# Fitting a helical minibinder to an acidic β-strand surface

A surface rich in carboxylates poses a chemical problem: water already solvates these groups well, so a binder that covers them must offer something in exchange. This site on a DUF1834 family protein from Bacteroidia mixes acidic side chains with basic ones and a few hydrophobic patches, spread over strands and loops. The binder is an 81-residue miniprotein.

Target sequence: MKVIYSALIARLKEKVPSLKWIDWDTAQLETQAERPAVRFPCALISIGITSARDIVETSQYCEANISIRLAFDPMERTNSEAPPEAREQALQPYDVIADTYAALQGFETPHFHALSRTSQAKENNRLGLFVYRITFKTDFEDDTAEE

Starting binder: SDEIRELARRNPLMRRFMDYLRIRAERSARGSKAIRRLLEAIEAAGSTEEVREKILDYLRNNPDSPQARVARKFLRKFYGD

The two are predicted to dock like this:
């Protein structure tokens, strides 16, 4: 899990430099506080094992879902009277979403097989943030219980 | 062959290894073709000695894959290698 998370952070830092914050998703966007303790735009990463099968000894074959929540500051609003610079900033989320997908689709390392997108959608958020989730699947051999 | 199919029926280690190969062969990741070829060779094998030979051939051609780590463990456990 940590190896996969570290690889995703490094990849996103390299390929999506507009992200100001990349972190584990610990429900920062669902905070009871007035604002989340993150910088925007941010990527919040979740990793979940969806299937695990024993192979030999303590080795397992695993399938996993990887969720990337992209969150954007609602202070940038689009309207017909906005200055041109503000309108460009309001369209920036779609560029970050596209860049995130392009960075991760087919991305692999020695520790996991190529990511493949399984879903993508905007999420409602109680704080009024623009939040977009992209979900990928991957698979890997897990030997971490080996002695 | 019938010998290998019967072995997989009564030996959980061989069965789990072959099931792993089947699942892995269906993925579209790099190396899936090599795993499919290994699985086909094992299923066509006439003896457990031939199975061992096919696994060693896979390892010579794919020494650094995650599947190579699993295959080496299988050889140690099943064949005593």
């Amino acid at each position: 899990m940590k190896v996969i998370y570290s690889a995703l952070i490094a990849r996103l830092k390299e390929k999506v430099p507009s992200l100001k914050w990349i972190d584990w998703d610990t429900a920062q966007l669902e905070t009871q506080a007035e604002r989340p303790a993150v910088r925007f735009p941010c990527a919040l990463i979740s990793i979940g094992i969806t299937s695990a099968r024993d192979i030999v000894e303590t080795s397992q074959y695993c399938e996993a879902n990887i969720s990337i929540r992209l969150a954007f500051d609602p202070m940038e609003r689009t309207n017909s009277e906005a200055p041109p610079e503000a309108r460009e900033q309001a369209l920036q989320p779609y560029d970050v979403i596209a860049d995130t997908y392009a960075a991760l689709q087919g991305f692999e390392t020695p520790h996991f097989h190529a990511l493949s997108r399984t879903s993508q959608a905007k999420e409602n958020n109680r704080l009024g943030l623009f939040v977009y989730r992209i979900t990928f699947k991957t698979d890997f051999e897990d030997d971490t219980a080996e002695e | 062959s019938d010998e290998i199919r019967e072995l997989a029926r009564r030996n959980p280690l061989m069965r789990r290894f072959m099931d792993y190969l089947r699942i892995r062969a269906e993925r579209s990741a790099r190396g899936s073709k090599a795993i499919r070829r290994l699985l086909e060779a094992i299923e066509a094998a006439g003896s457990t000695e031939e199975v061992r030979e096919k696994i060693l051939d896979y390892l010579r051609n794919n020494p650094d894959s995650p599947q190579a780590r699993v295959a080496r463990k299988f050889l140690r456990k099943f064949y005593g290698d």

The binder meets the target through helix 2, the loop that follows it, and helix 5. Each candidate carries one or more mutations and is compared with the working design, the best found up to that point. All structures are computed, and every verdict on binding is a prediction drawn from scoring a modeled interface, not a measurement.

## 1. K73R

Binder Lys73, in helix 5, packs against target Val56 and Glu57, hydrogen-bonds to Ser59 and forms salt bridges with Asp143 and Glu146. With arginine here, the candidate is predicted to bind more weakly.

The salt bridges survive, but the Ser59 bond and Glu57 packing disappear. Lysine's compact ammonium group probably fits this polar cluster better than a broad guanidinium, so Lys73 stays.

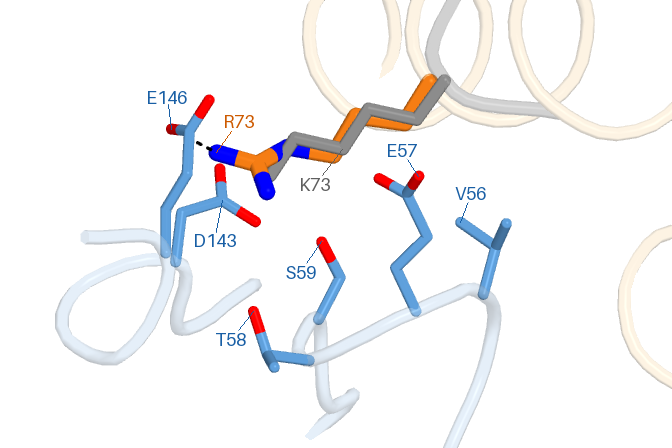
K73R, with the old side chain in gray, the new one in orange, and target residues including Ser59, Asp143 and Glu146 in blue. Dashes in these pictures mark polar contacts in a single prediction; the text follows the consensus of the predictions, so the two can differ.

## 2. D64E

Asp64 sits in a binder loop and has no lasting contact with the target. Lengthening it to glutamate leaves predicted binding essentially unchanged. Glu64 finds no partner either, and the mutation is not kept.

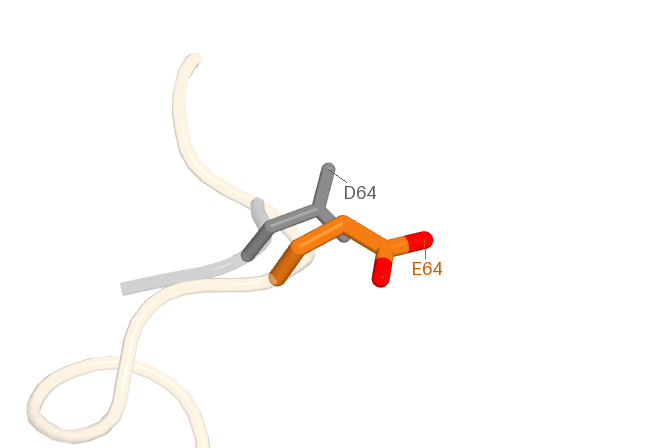
D64E, with no target residue near enough to draw.

## 3. I23R

In helix 2, binder Ile23 rests against target Arg53 and Tyr61. Its replacement by arginine is favored by the calculation, and this candidate becomes the working design.

Arg23 keeps the same packing partners despite bringing a positive charge near target Arg53. Binder Arg24 now also leans on target Tyr61, while binder Arg27 loses its hydrogen bond to that ring's hydroxyl. The surrounding acidic surface may offset the repulsion, but the contacts do not clearly explain the gain.

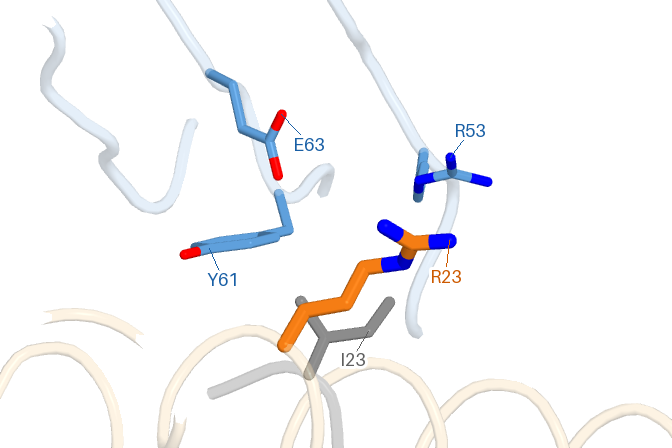
I23R beside target Arg53, Tyr61 and Glu63.

## 4. M14F

Binder Met14 also lies in helix 2, but makes no steady target contact. Phenylalanine here is predicted to be harmless, though no help. The ring does not engage the target, which probably explains the indifference, and Met14 remains.

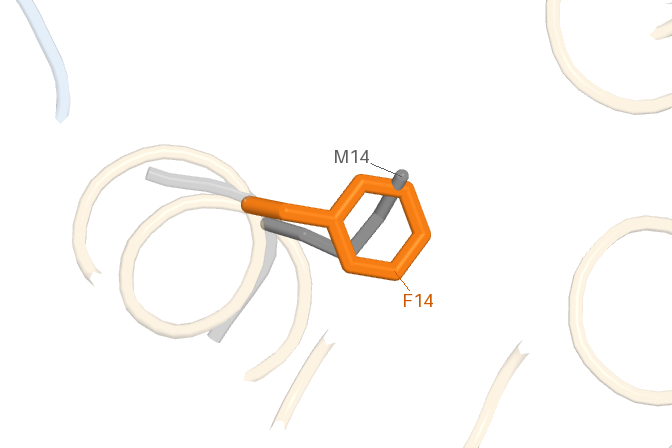
M14F, with no target residue within drawing range.

## 5. L13W/R30N/R69N/K73H

Four binder residues change together. Leu13 in helix 2 touches target Val56, and Arg30 in the loop touches target Glu108. In helix 5, Arg69 pairs with target Asp143, and Lys73 sits among target Ser59, Asp143 and Glu146. The candidate is far inferior by the score and is discarded.

The model cannot place it reliably on the target. Stripping positive charge from an acidic interface is a plausible cause, as is tryptophan's bulk, but no single mutation can be blamed.

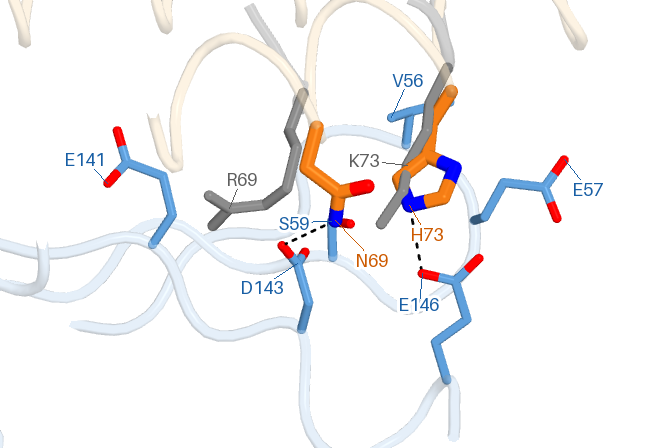
K73H and R69N, with target residues including Glu57, Ser59, Asp143 and Glu146.

## 6. R24M

Binder Arg24, in helix 2, packs against target Tyr61 and His113 and hydrogen-bonds to the histidine. Methionine reduces predicted binding, so the arginine stays.

Met24 retains only the Tyr61 contact, and binder Arg27 loses its salt bridge to target Glu63. Methionine can mimic arginine's flexible stem, but the position seems to need the polar tip too.

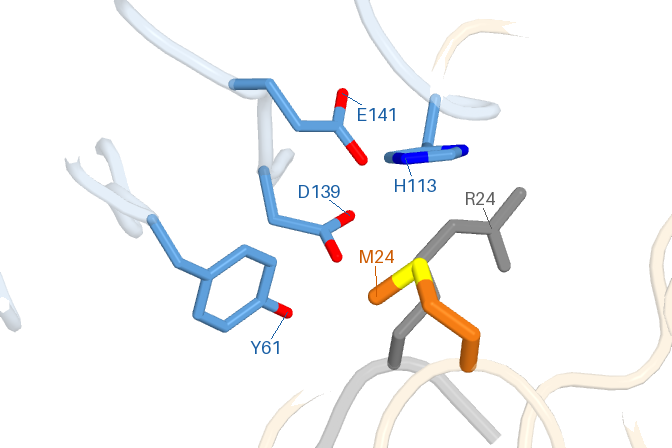
R24M among target Tyr61, His113, Asp139 and Glu141.

## 7. R30K

The binder's loop residue Arg30 lies against target Glu108. With lysine, the candidate scores about the same and is not adopted. Lys30 makes no persistent contact, suggesting that the arginine's packing contributes little.

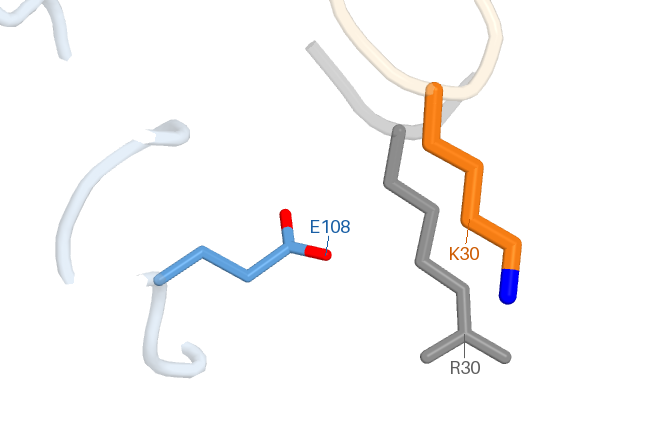
R30K near target Glu108.

## 8. A29G

Next door, binder Ala29 only grazes target His113 and Ala114. Removing its methyl group is predicted to be helpful, and Gly29 enters the working design.

Glycine itself just brushes target Glu108 and Ala114. Binder Arg24 gains a salt bridge to target Asp139 while losing its Tyr61 packing and His113 hydrogen bond, and binder Arg27 gains a bond to the backbone of target Thr138. The benefit may be indirect, arising from this resettling of neighbors.

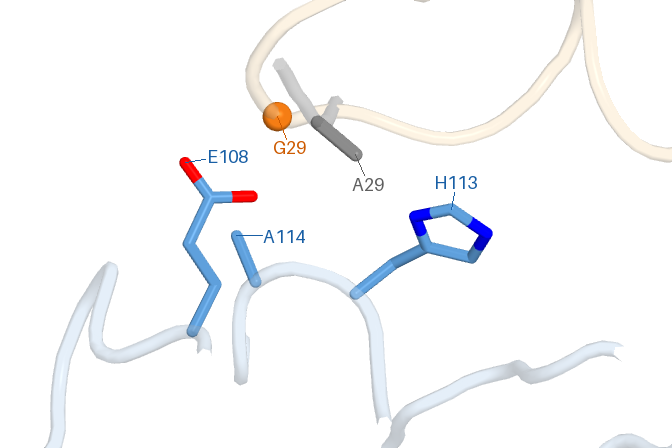
A29G with target Glu108, His113 and Ala114.

## 9. R27L

From the same loop, binder Arg27 forms salt bridges with target Glu63 and Asp139 and bonds to the Thr138 backbone, close to the positive charge of Lys137. Leucine is strongly disfavored by the calculation, and Arg27 is retained.

Leu27 merely packs against target Asp139, and binder Arg24 loses its bridge to that residue. A hydrocarbon side chain probably shields the carboxylate from water without offering any compensation.

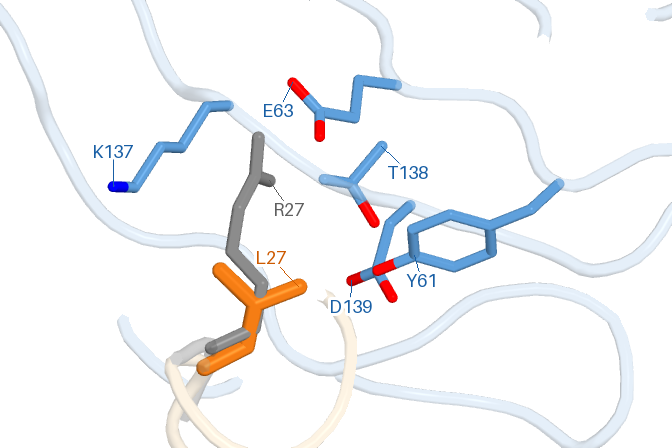
R27L facing target residues including Glu63, Lys137, Thr138 and Asp139.

## 10. Y20L

Binder Tyr20, in helix 2, packs against target Ile55, Tyr61 and Glu141 and hydrogen-bonds to the glutamate. The leucine candidate is predicted to bind much more weakly and is set aside.

Leu20 touches the same residues but cannot make the hydrogen bond. Binder Gln67 bonds to target Glu141 instead, and binder Arg27 loses its links to target Glu63 and Thr138. Tyrosine likely suits this spot by covering a hydrophobic patch and satisfying a carboxylate at once.

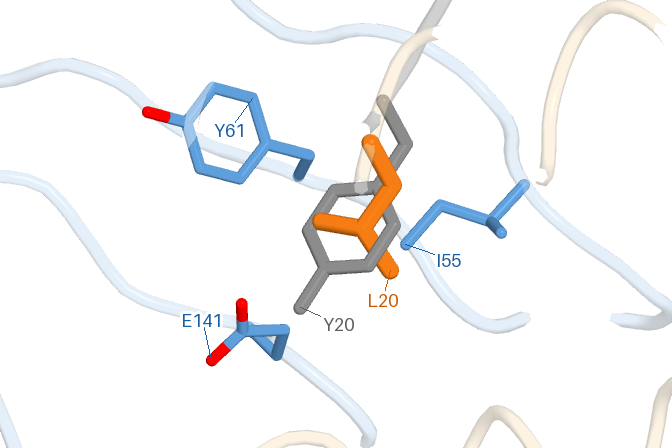
Y20L against target Ile55, Tyr61 and Glu141.

## 11. G29R

Binder Gly29, only lightly in touch with target Glu108 and Ala114, becomes arginine. Predicted binding hardly moves, and glycine stays.

Arg29 finds no steady partner, while binder Arg24 regains its Tyr61 packing and His113 bond on the target. Since a large residue does about as well as glycine, small size or flexibility alone cannot explain the earlier gain over alanine.

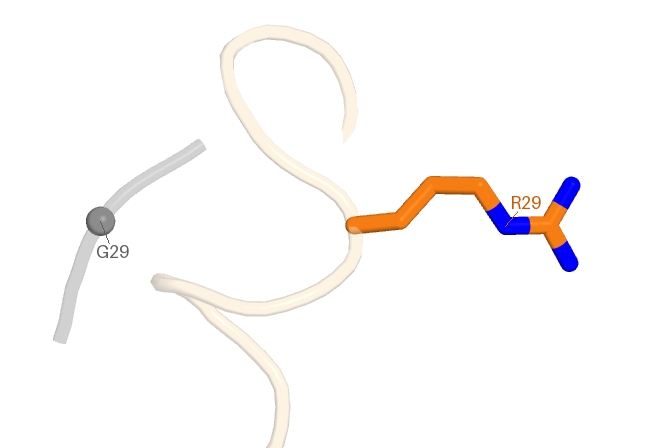
G29R, with the old binder laid onto the new pose and no target residue close enough to draw.

## 12. Y20M

Binder Tyr20, with its ring on target Ile55 and Tyr61 and its hydroxyl bonded to Glu141, now becomes methionine. This is predicted to be very harmful, and tyrosine is kept.

No trustworthy binding pose emerges. Like leucine, methionine lacks both ring and hydroxyl, so these candidates cannot tell us which feature matters more.

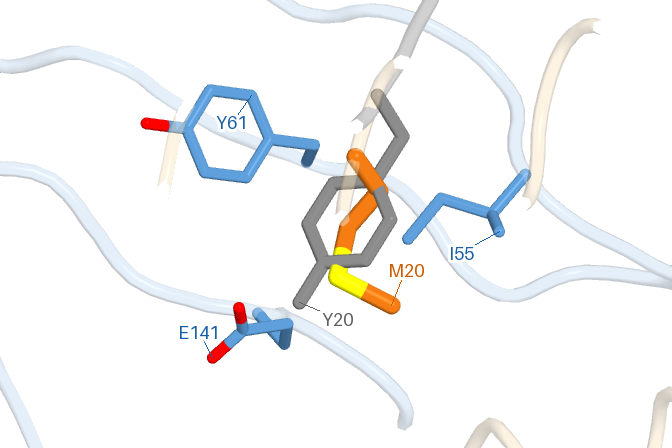
Y20M with target Ile55, Tyr61 and Glu141.

## 13. R23I

Binder Arg23, lying against target Arg53 and Tyr61, returns to its starting identity, this time with Gly29 present. Predicted binding is sharply reduced, so Arg23 remains.

Ile23 packs on the same residues, but binder Arg27 loses its bond to the target Thr138 backbone. Arginine is thus preferred in both settings, although the contacts account poorly for the size of the difference.

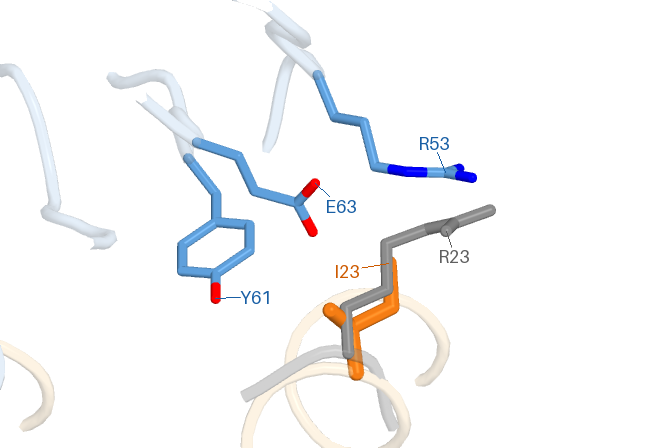
R23I near target Arg53, Tyr61 and Glu63.

## 14. S28P/R30K/Q67S/F78L

In the binder's loop, Ser28 skims target Ala114 and Arg30 packs against target Glu108. In helix 5, Gln67 makes glancing contact with target His113 and Glu141, while Phe78 has no steady contact. The combination is superior by the score, and all four mutations join the working design.

Pro28 grazes target Ala114 and Ser116, and Lys30 packs against target Glu108 with a backbone hydrogen bond. Ser67 and Leu78 make little or no contact. Binder Arg24 trades its bridge with target Asp139 for one with Glu141 and bonds to His113. Binder Arg27 leaves target Glu63 and bonds to the Ala114 backbone.

Proline may steady the loop, but the credit cannot be divided. R30K alone was neutral in an earlier design.

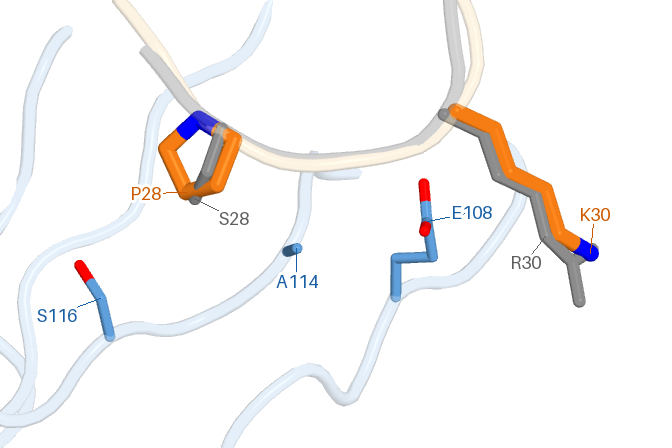
R30K and S28P beside target Glu108, Ala114 and Ser116.

## 15. P28L

Binder Pro28, at the fringe of target Ala114 and Ser116, becomes leucine. The calculation disfavors the change, and proline stays.

Leu28 packs more fully against target Ala114. However, binder Arg27 returns to target Glu63 and loses hydrogen bonds to Ser116 and the backbones of Ala114 and Lys137. Proline's rigid ring may help aim its neighbor, which could be worth more than extra packing.

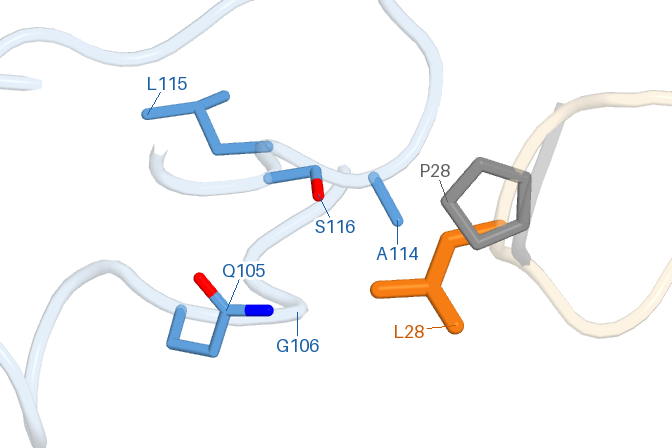
P28L with target residues including Ala114, Leu115 and Ser116.

## 16. R24I

Binder Arg24 now packs against target Tyr61 and His113, hydrogen-bonds to the histidine and pairs with Glu141. With isoleucine, the candidate is far inferior by the score and is dropped.

Ile24 preserves the packing but neither polar interaction, and binder Arg27 loses its hold on target Ser116 and Lys137. As with methionine, a nonpolar side chain seems unable to replace the guanidinium.

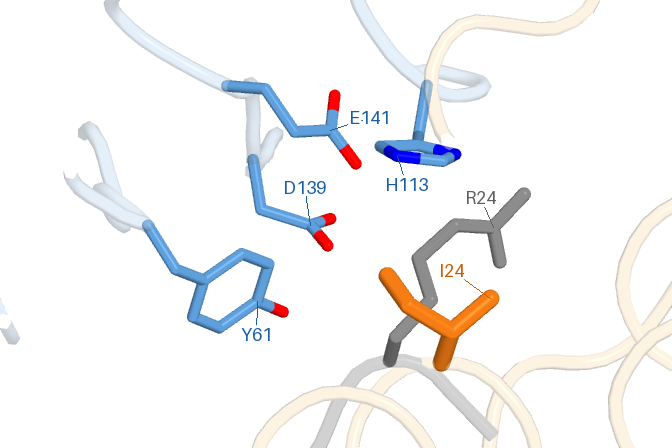
R24I among target Tyr61, His113, Asp139 and Glu141.

## What this target wants from a binder

The best design is candidate 14, carrying I23R/S28P/A29G/R30K/Q67S/F78L. It has a confidently modeled interface and is predicted to bind far more tightly than the starting binder.

Final binder: SDEIRELARRNPLMRRFMDYLRRRAERPGKGSKAIRRLLEAIEAAGSTEEVREKILDYLRNNPDSPSARVARKFLRKLYGD

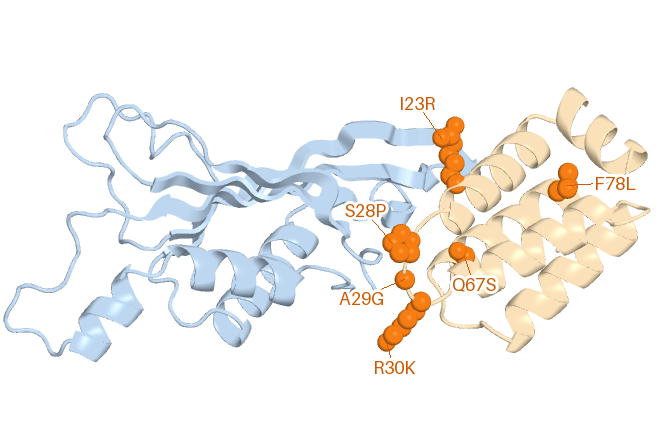
The final complex, with the target in pale blue, the binder in pale orange and the side chains that differ from the start as orange spheres.

The predictions favor a binder that combines packing with polar contacts. Tyrosine at binder position 20 covers target Ile55 and Tyr61 while bonding to Glu141. Arginine is preferred at 23, beside target Arg53 and Tyr61; at 24, reaching target His113 and Glu141; and at 27, pairing with target Asp139 and bonding to nearby backbone. At 73, lysine suits target Ser59, Asp143 and Glu146 better than arginine does.

In the binder's loop, the calculation prefers proline to leucine at 28, and glycine to alanine at 29, where arginine is also tolerated. Binder Leu13, Arg16, Val70 and Lys77 cover the target's Ile55–Val56 patch, and binder Arg69 and Arg76 pair with target Asp143 and Glu57, though none of these was tested alone.

Above all, the predictions argue against aliphatic replacements at binder positions 20, 23, 24 and 27, even when packing is preserved, and against removing several positive charges at once. The single changes away from the interface, at 14 and 64, offer no predicted gain.